Designing an antibody Fv against the ClpS core domain of Chamaesiphon

This site on the Chamaesiphon ClpS adaptor core domain posed a mixed chemical problem. A phenylalanine sat in a loop of aspartates and asparagines, beside helices carrying both charged and hydrophobic side chains. A binder had to cover nonpolar surface while replacing the hydrogen bonds that polar groups would otherwise make with water.

Target sequence: MSVETIEQRSTSRKLAPNYRVLLHNDDFNSMEHVVQVLMTNIPHMSETKAISVMMEAHQNEMALVIVCNQEHAEHYCDVLKSHGLTSTIEPAE

Starting Fv: VH: QVQLVQSGAEVKKPGSSVKVSCKASGGTDTSKGFSWVRQAPGQGLEWMGWIRLSDGFTNYAQKFQGRVIITADESSNTAYMELNSLKSEDTAVYYCAKRRRRRRSRRRKQNVKPLEIWGQGTMVTVSS VL: DIVLTQTPLSLPVSLGDQASISCRSSQSLVTLMGESALHWYLQKPGQSPKLLIYKASNRASGVPDRFSGSGSGTDFTLKISRVEAEDLGVYFCSQNLNGQTYTFGAGTKLELK

Computed backbone of the complex, before any changes:
């Protein structure tokens, strides 16, 4: 392995890391509200995908919504929270 | 059982503000949301808004947007409703209400529960 | 906003009569799980509202079986098979389809003829 090979991998890693936007289960929002908020505010969120994300959060307490850069992840998380949903972000591994 | 106890009746002048409190006590209650509903004399029920105690999220009915402020103190399990710029039309009984404690069930979890637990009501009279 | 329209606004009865109260919603109240987000309350004079029926047809704890709810979608009915004096008061329907927010019908006053 050459030094150039190591540097190339490091450069690629700088371009790879993103953030995961997570939806958490809650006691207050109806399933319809969750689905509507996801479809309206998350890019490329079909009805089928939104139902799947909502059901996963409902059943498993947490679901992945989208992977994007930190700025967008913070925005989506804030938008979800502004509609009464529970959301967090974390670095993607 | 969970009980909701509200602050006492108030007489206010037009243009002033009122702040009503609602304390939840008794029983185990994992539902941390409070709704406020008012009823003018001889009239129906109007939902005003709600607050989630855990994070302070609020949502208000459009009619009251800009005049109502709902706050809470999670440590005392108490919610507050403040209504500003009072008019004679704001004379009403103000209720706080909560959803019943969430039942743990693997079969279904539905978040369209009714307002089941109601405070005794607080009469607010707005007159000159 | 989802509007609930109750009919009649006043329902005079004799004790022992059957009573029927209608609630119509401006849009469907059916959830993704097939349940209706429609509830019924009784308010007696000087009292807070008391829940009677939740999710269209389920009786709340302690509610006599002479009360029944039916309907789906946009049209709902509360029935009292044999009216008793303790049943007099104002009946409200209410909805919370989005889970967070509520609206109420205008009420139906059940009163003696």
């Amino acid at each position: 392995m050459s030094v150039e090979t190591i540097e190339q991998r490091s450069t690629s890693r700088k371009l790879a890391p993103n953030y995961r936007v997570l939806l958490h289960n809650d006691d207050f929002n109806s399933m319809e509200h969750v689905v509507q908020v996801l479809m309206t505010n998350i890019p490329h969120m079909s009805e089928t995908k939104a139902i799947s994300v909502m059901m996963e959060a409902h059943q498993n307490e947490m679901a992945l919504v989208i992977v994007c850069n930190q700025e967008h992840a913070e925005h989506y998380c804030d938008v979800l929270k502004s509609h009464g949903l529970t959301s967090t972000i974390e670095p993607a591994e | 059982q969970v009980q909701l106890v509200q602050s006492g009746a108030e007489v206010k002048k037009p243009g002033s503000s009122v702040k009503v409190s609602c304390k939840a006590s008794g029983g185990t209650d994992t539902s941390k949301g409070f709704s406020w509903v008012r009823q003018a004399p001889g009239q129906g029920l109007e939902w005003m808004g709600w607050i989630r105690l855990s994070d302070g999220f609020t949502n208000y009915a459009q009619k009251f947007q800009g005049r109502v402020i709902i706050t809470a103190d999670e440590s005392s399990n108490t919610a507050y409703m403040e209504l500003n710029s009072l008019k004679s039309e704001d004379t009403a009984v103000y209720y706080c209400a909560k959803r019943r404690r969430r039942r743990r069930s693997r079969r279904r979890k539905q978040n369209v529960k009714p307002l089941e637990i109601w405070g005794q009501g607080t009469m607010v009279t707005v007159s000159s | 906003d989802i509007v609930l329209t109750q009919t009649p606004l006043s329902l005079p009865v004799s004790l022992g009569d059957q009573a029927s109260i209608s609630c119509r919603s401006s849009q469907s109240l059916v959830t993704l799980m097939g349940e209706s987000a429609l509830h019924w309350y009784l308010q007696k004079p000087g009292q807070s509202p008391k829940l009677l029926i939740y999710k269209a047809s389920n009786r709340a704890s302690g509610v006599p079986d002479r009360f029944s709810g039916s309907g789906s979608g946009t049209d709902f009915t509360l029935k009292i098979s044999r009216v008793e004096a303790e049943d007099l008061g104002v009946y409200f329907c209410s909805q919370n389809l989005n889970g967070q927010t509520y609206t109420f019908g205008a009420g139906t006053k059940l009163e003696l003829k």

Every structure and outcome here came from computational prediction, and none was measured. Numbering is sequential along each chain. Binder residues are marked VH or VL, and unmarked residues are the target's.

At the start, VH Trp50 and VH Arg52 lay against Phe28, CDR-H3 bonded to the backbone from Asp26 to Asn29, and the VL loops covered Asn29 to His33.

1. VH Gly33Arg placed a long, charged side chain in CDR-H1, where glycine had grazed Phe28. The variant was predicted to be a far weaker binder than the starting design. It could not be placed reliably on the target, so crowding near Phe28 was only a guess at the cause.

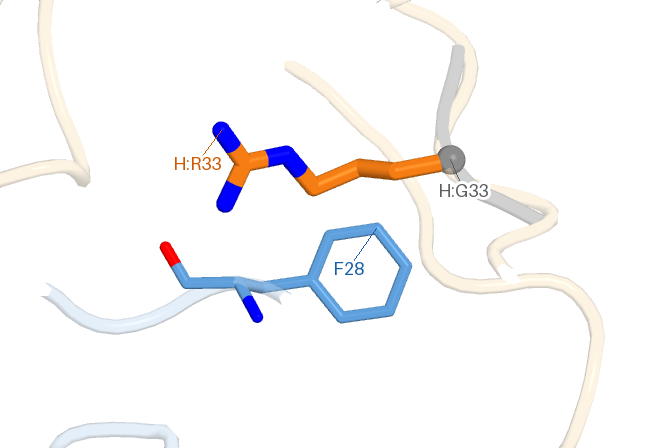
VH Gly33Arg near Phe28, overlaid on the earlier design's pose, with the old side chain gray, the new one orange and the target blue. Each close-up shows one of several predicted models, with close polar atoms joined by dashes; the text follows the consensus of the predictions, so the two can differ.

2. VL Leu97Tyr changed a CDR-L3 residue whose backbone bonded to Ser30. The predicted verdict was an improved binder, and it became the running best. Tyrosine kept that bond and leaned against Glu32, probably adding useful buried surface.

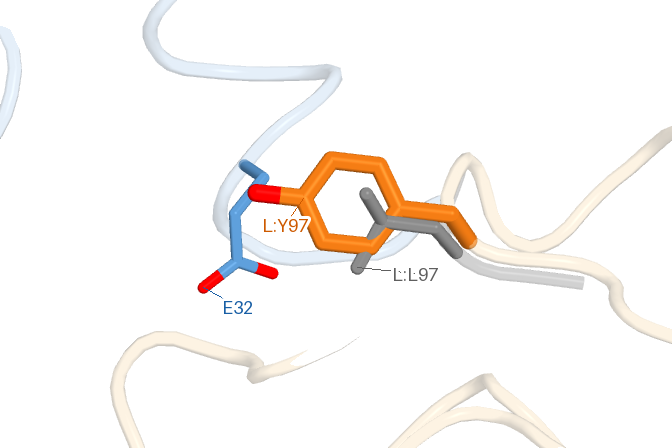
VL Leu97Tyr beside Glu32.

3. VH Phe57Tyr added a hydroxyl to the CDR-H2 ring resting on Ser82, His83 and Gly84. Engagement was predicted to be preserved, and the change was not kept. Tyrosine left Ser82 but still covered the other two, which apparently sufficed.

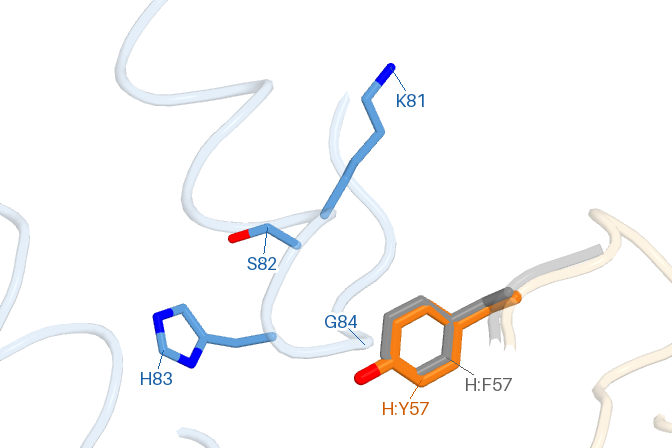
VH Phe57Tyr with Lys81 through Gly84.

4. VH Phe57Trp/VL Leu32Ser enlarged that ring and shortened a CDR-L1 leucine lying against Met31 and Glu32. The computed effect on binding was a large reduction. Tryptophan lost Ser82, while serine exchanged the leucine's packing for another hydrogen bond to Glu32. Lost hydrophobic cover was a plausible cause, but the changes were not separated.

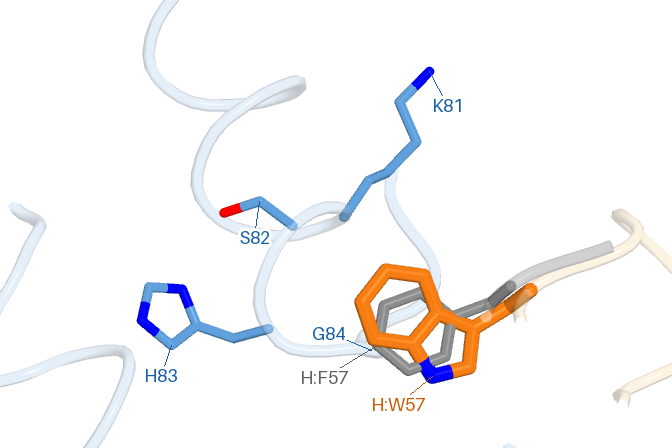
VH Phe57Trp with Lys81 through Gly84.

5. VH Gly33Phe put a ring on the glycine at the edge of Phe28. Predicted engagement faded sharply. The ring reached Phe28, but VH Arg99 lost its packing there, and VH Asn111 lost its bonds to the backbone of Asp26 and Asn29. The bulk seemed to displace CDR-H3.

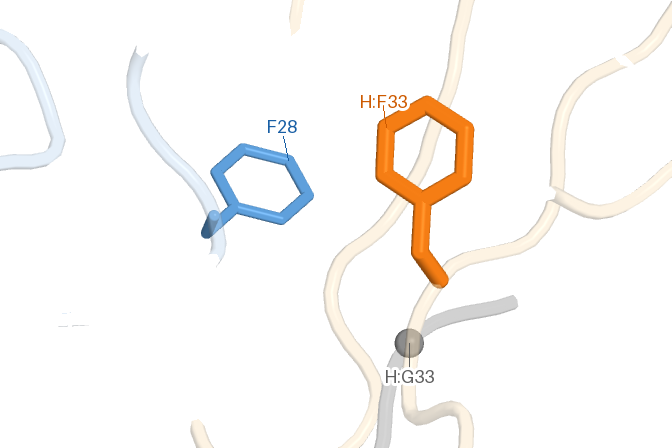
VH Gly33Phe beside Phe28.

6. VH Arg107Asn removed a CDR-H3 charge that only brushed Asp27 and His58. It left predicted affinity essentially unchanged and was not adopted. Asparagine made no consistent contact, suggesting that the position contributed little.

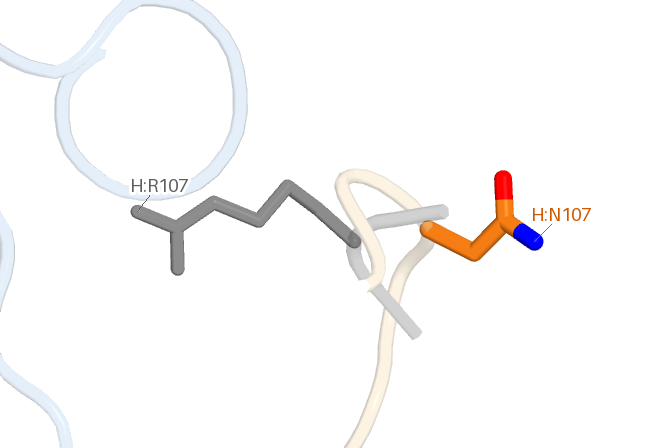
VH Arg107Asn, with the earlier binder overlaid on the new pose.

7. VL Leu32Arg replaced the leucine on Met31 and Glu32. In modelled binding, the variant was about level with the running best, which stood. Arginine retained the Glu32 contacts and traded Met31 for Ile51, its long aliphatic stem perhaps standing in for leucine.

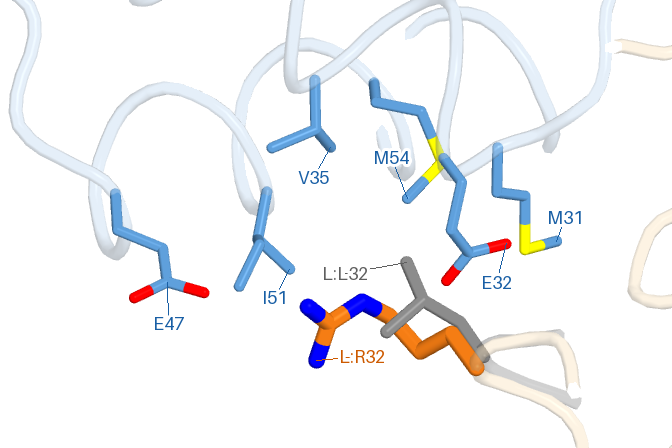
VL Leu32Arg among Met31, Glu32, Val35, Ile51 and Met54.

8. VH Lys109Arg/VL Gln100Ile changed a CDR-H3 lysine resting on His58 and a CDR-L3 glutamine hydrogen-bonded to Asn29, His33 and the backbones of Phe28 and His83. The predicted verdict was a severely impaired binder. Arginine gained a salt bridge to Glu61, but isoleucine merely lay against Phe28. Losing the glutamine's polar network was the likelier cause, although neither change was tried alone.

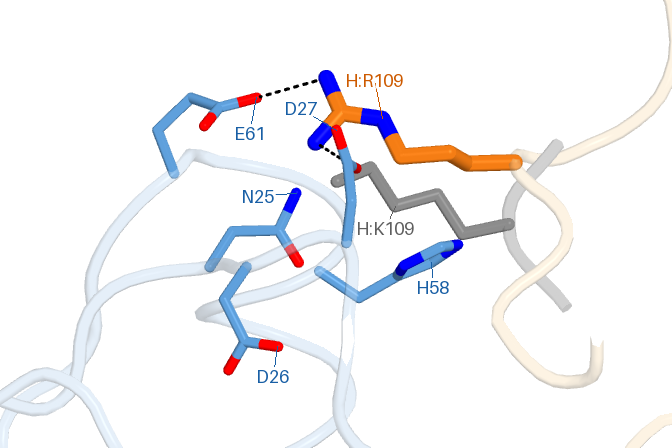
VH Lys109Arg near Asp26, His58 and Glu61.

9. VH Arg52Lys kept the charge of a CDR-H2 residue that touched Phe28 and bonded to the Gly84 backbone. Engagement was predicted to be greatly impaired. Lysine made both contacts too, so they did not explain the loss. The flat guanidinium group may have fitted against the ring in a way that an amine could not.

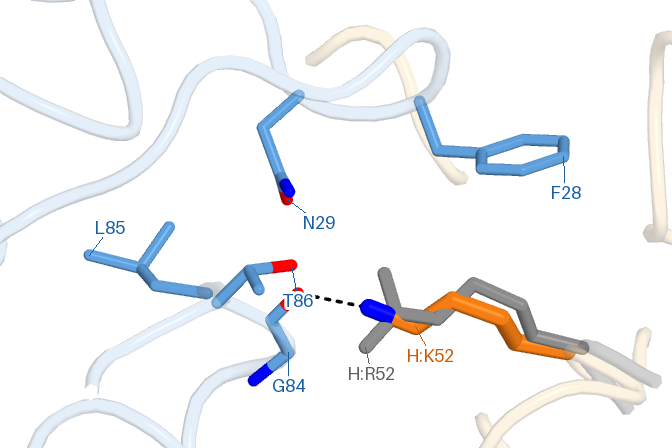
VH Arg52Lys near Phe28, Asn29 and Gly84.

10. VL Leu32Met offered a longer, unbranched side chain where leucine met Met31 and Glu32. The computed effect on binding was an improvement, and the change was carried forward. Methionine held those contacts and extended to Val35 and Met54, probably filling the hydrophobic patch more completely.

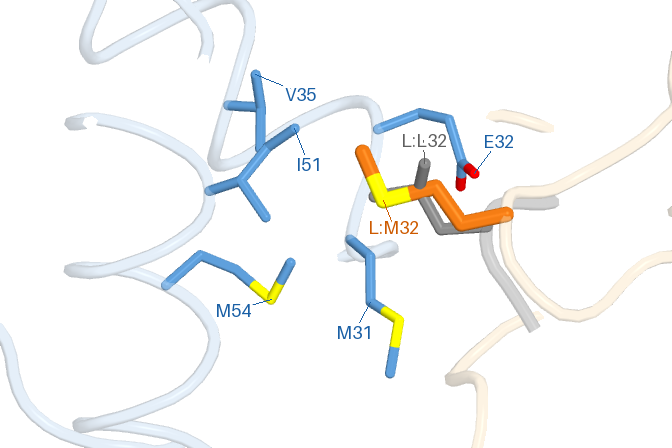
VL Leu32Met among Met31, Glu32, Val35 and Met54.

11. VH Arg101Gly/VL Asn98His changed a CDR-H3 arginine paired with Asp27 and a CDR-L3 asparagine that touched His33 and held Ser30 through its backbone. Predicted engagement faded. Histidine kept those contacts and added a bond to His33, while glycine gave up the salt bridge. A looser CDR-H3 or an awkward histidine fit could each have been responsible.

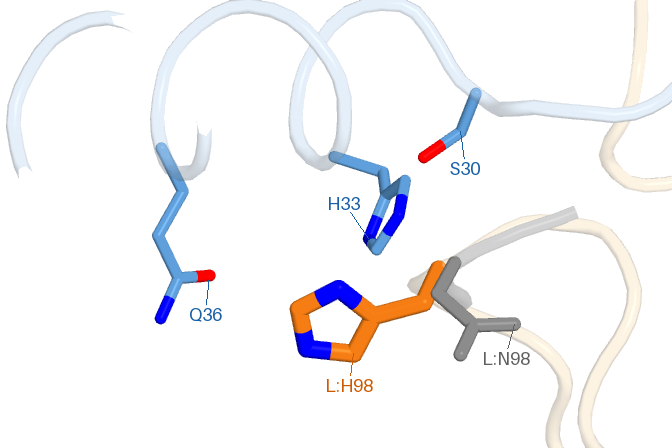
VL Asn98His with Ser30, His33 and Gln36.

12. VH Phe57Tyr, at the ring over Ser82, His83 and Gly84, was tried again on the updated running best. It left predicted affinity about the same and was set aside. As before, the ring covered only His83 and Gly84, and its hydroxyl found no partner on the target.

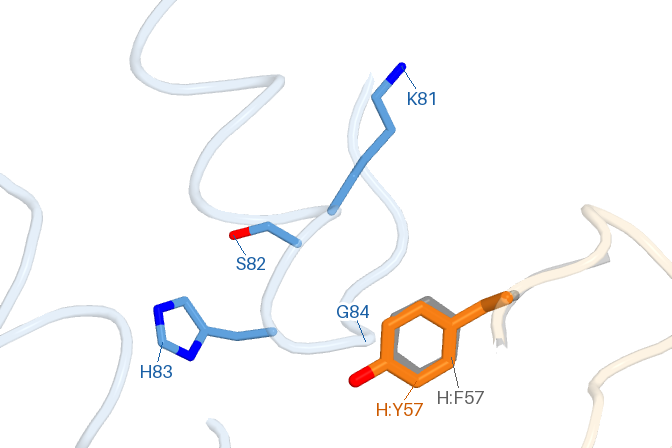
VH Phe57Tyr alongside Lys81 through Gly84.

13. VH Trp50Met/VH Asn111Ser changed the CDR-H2 indole on Phe28 and a CDR-H3 asparagine bonded to the backbone of Asp26 and Asn29. The variant was a weaker predicted binder than the running best. Methionine still reached Phe28, but serine made neither bond. Either the lost aromatic surface or the shorter polar reach may have mattered.

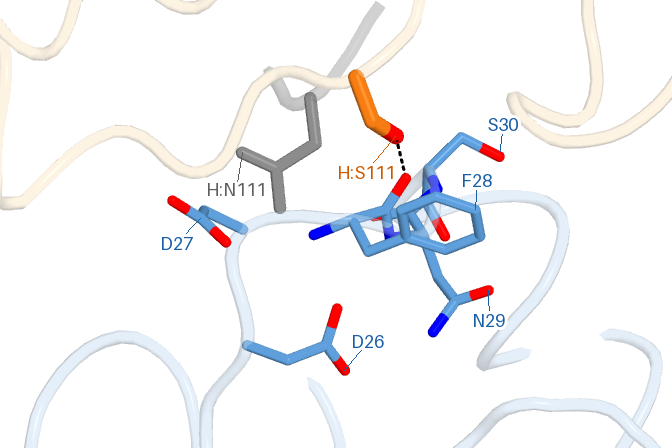
VH Asn111Ser with Asp26 through Ser30.

14. VH Arg101Lys altered the salt-bridge partner of Asp27. The predicted verdict was an equivalent binder, and arginine stayed. Lysine made no lasting contact, which suggested that the bridge was dispensable and was unlikely to explain trial 11 by itself.

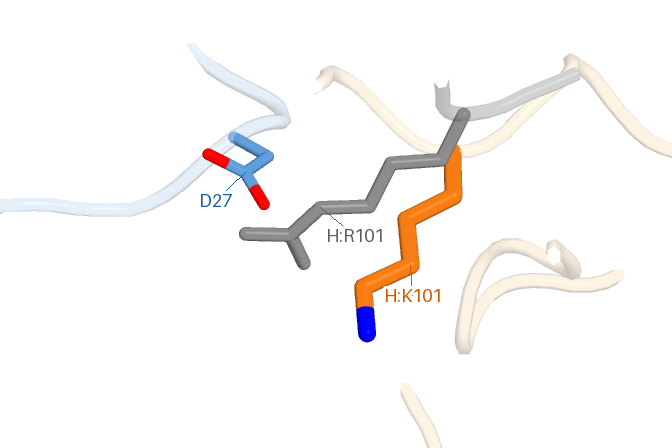
VH Arg101Lys near Asp27.

15. VH Phe57Tyr/VH Gln110Tyr changed the ring over Ser82 to Gly84 and a CDR-H3 glutamine that contacted Ser30, Met31 and Glu32. Engagement was predicted to be enhanced, and both changes entered the running best. VH Tyr110 lay between the loop around Asp26 and the helical residues Met31, Val34, Met54, Ala57 and His58. It bonded to the His24 backbone, while its own backbone held Asp26 and His58. VH Tyr57 added a bond to the Gly84 backbone. Since that change alone had been neutral, the gain probably came from burying VH Tyr110, though the two may have cooperated.

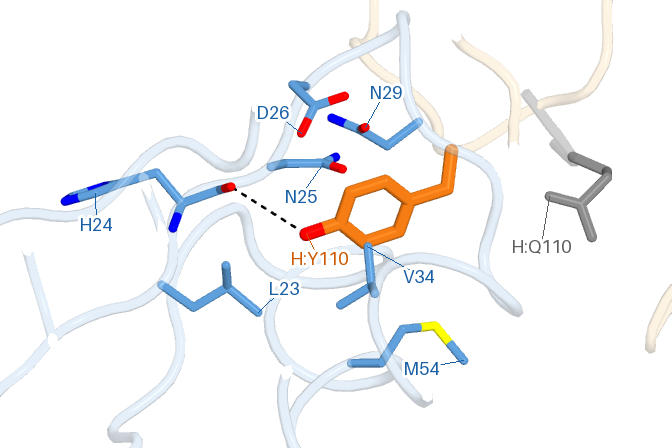
VH Gln110Tyr among His24, Asp26, Val34 and Met54, with the earlier binder overlaid on the new pose.

16. VH Ser31Met/VH Tyr57Ser changed a CDR-H1 serine skimming Phe28 and the tyrosine covering Ser82 to Gly84. The computed effect on binding was a reduction. Methionine remained peripheral, serine lost touch with the target, and VL Gln100 lost its bond to His33. Removal of the ring seemed the likelier cause, though it was not isolated.

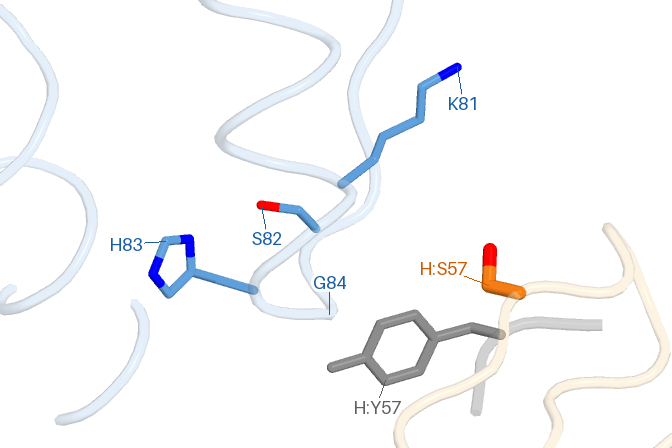
VH Tyr57Ser with Lys81 through Gly84.

17. VH Gly33Tyr/VL Asn98Leu changed the glycine bordering Phe28 and the asparagine on Ser30 and His33. Predicted engagement fell steeply. Tyrosine met Phe28 while VH Arg52 came off it, and leucine lost the backbone bonds to Ser30. This fitted crowding around Phe28, although both changes could have contributed.

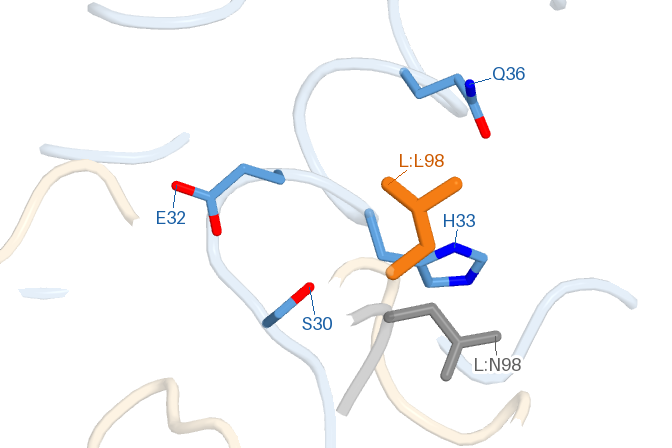
VL Asn98Leu with Ser30, Glu32, His33 and Gln36.

18. VH Lys32Gly/VH Lys109Gln removed two lysines, the first grazing Phe28 from CDR-H1, the second touching His58 and pairing backbones with Asp26. The changes left predicted affinity about the same and were not kept. Glutamine stayed on His58, suggesting that neither charge was essential. The Asp26 bond was lost, as was the bond from VH Tyr110 to His24, without evident cost.

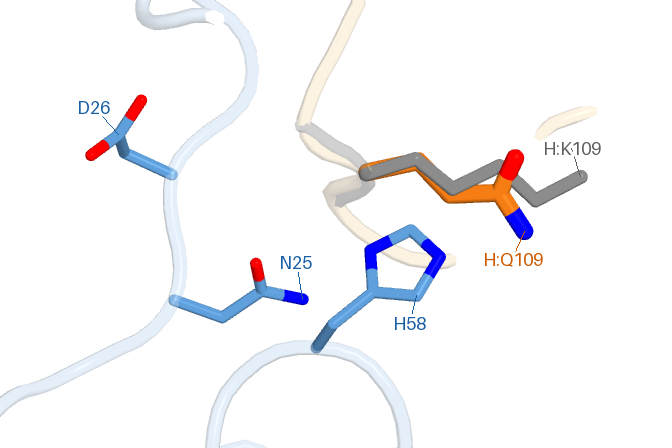
VH Lys109Gln with Asn25, Asp26 and His58.

The best design came from trial 15. It carried VH Phe57Tyr/VH Gln110Tyr/VL Leu32Met/VL Leu97Tyr and was predicted to bind far better than the start, with a confidently modelled interface.

Final Fv: VH: QVQLVQSGAEVKKPGSSVKVSCKASGGTDTSKGFSWVRQAPGQGLEWMGWIRLSDGYTNYAQKFQGRVIITADESSNTAYMELNSLKSEDTAVYYCAKRRRRRRSRRRKYNVKPLEIWGQGTMVTVSS VL: DIVLTQTPLSLPVSLGDQASISCRSSQSLVTMMGESALHWYLQKPGQSPKLLIYKASNRASGVPDRFSGSGSGTDFTLKISRVEAEDLGVYFCSQNYNGQTYTFGAGTKLELK

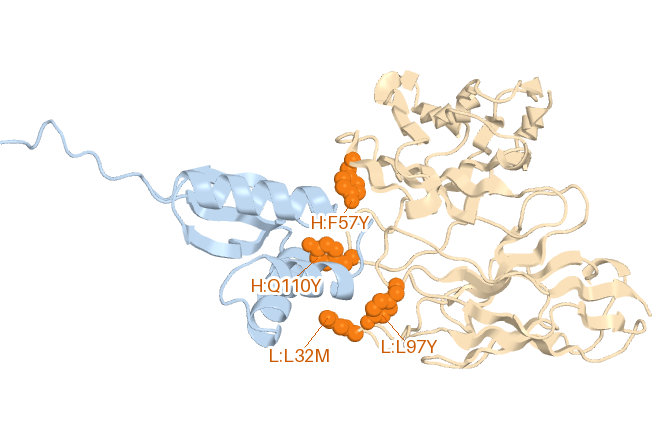
The final complex, with the target pale blue, the binder pale orange and side chains that differ from the start as orange spheres.

The predictions favored enclosing Phe28 with VH Trp50, VH Arg52 and VH Arg99 while leaving VH Gly33 small. They favored tyrosine at VH 110 reaching toward Val34 and Met54, flexible hydrophobic methionine at VL 32, tyrosine at VL 97 against Glu32, and phenylalanine or tyrosine at VH 57. VL Asn98, VL Gln100 and VH Asn111 appeared worth keeping for their hydrogen bonds, though that evidence came from paired changes.

The main things to avoid were bulk at VH 33, lysine at VH 52 and, less certainly, serine at VL 32 or VH 57. The Asp27 salt bridge and the charges at VH 32, VH 107 and VH 109 seemed to matter little. Predicted binding improved when side chains covered more of the target while the arrangement around Phe28 stayed largely intact.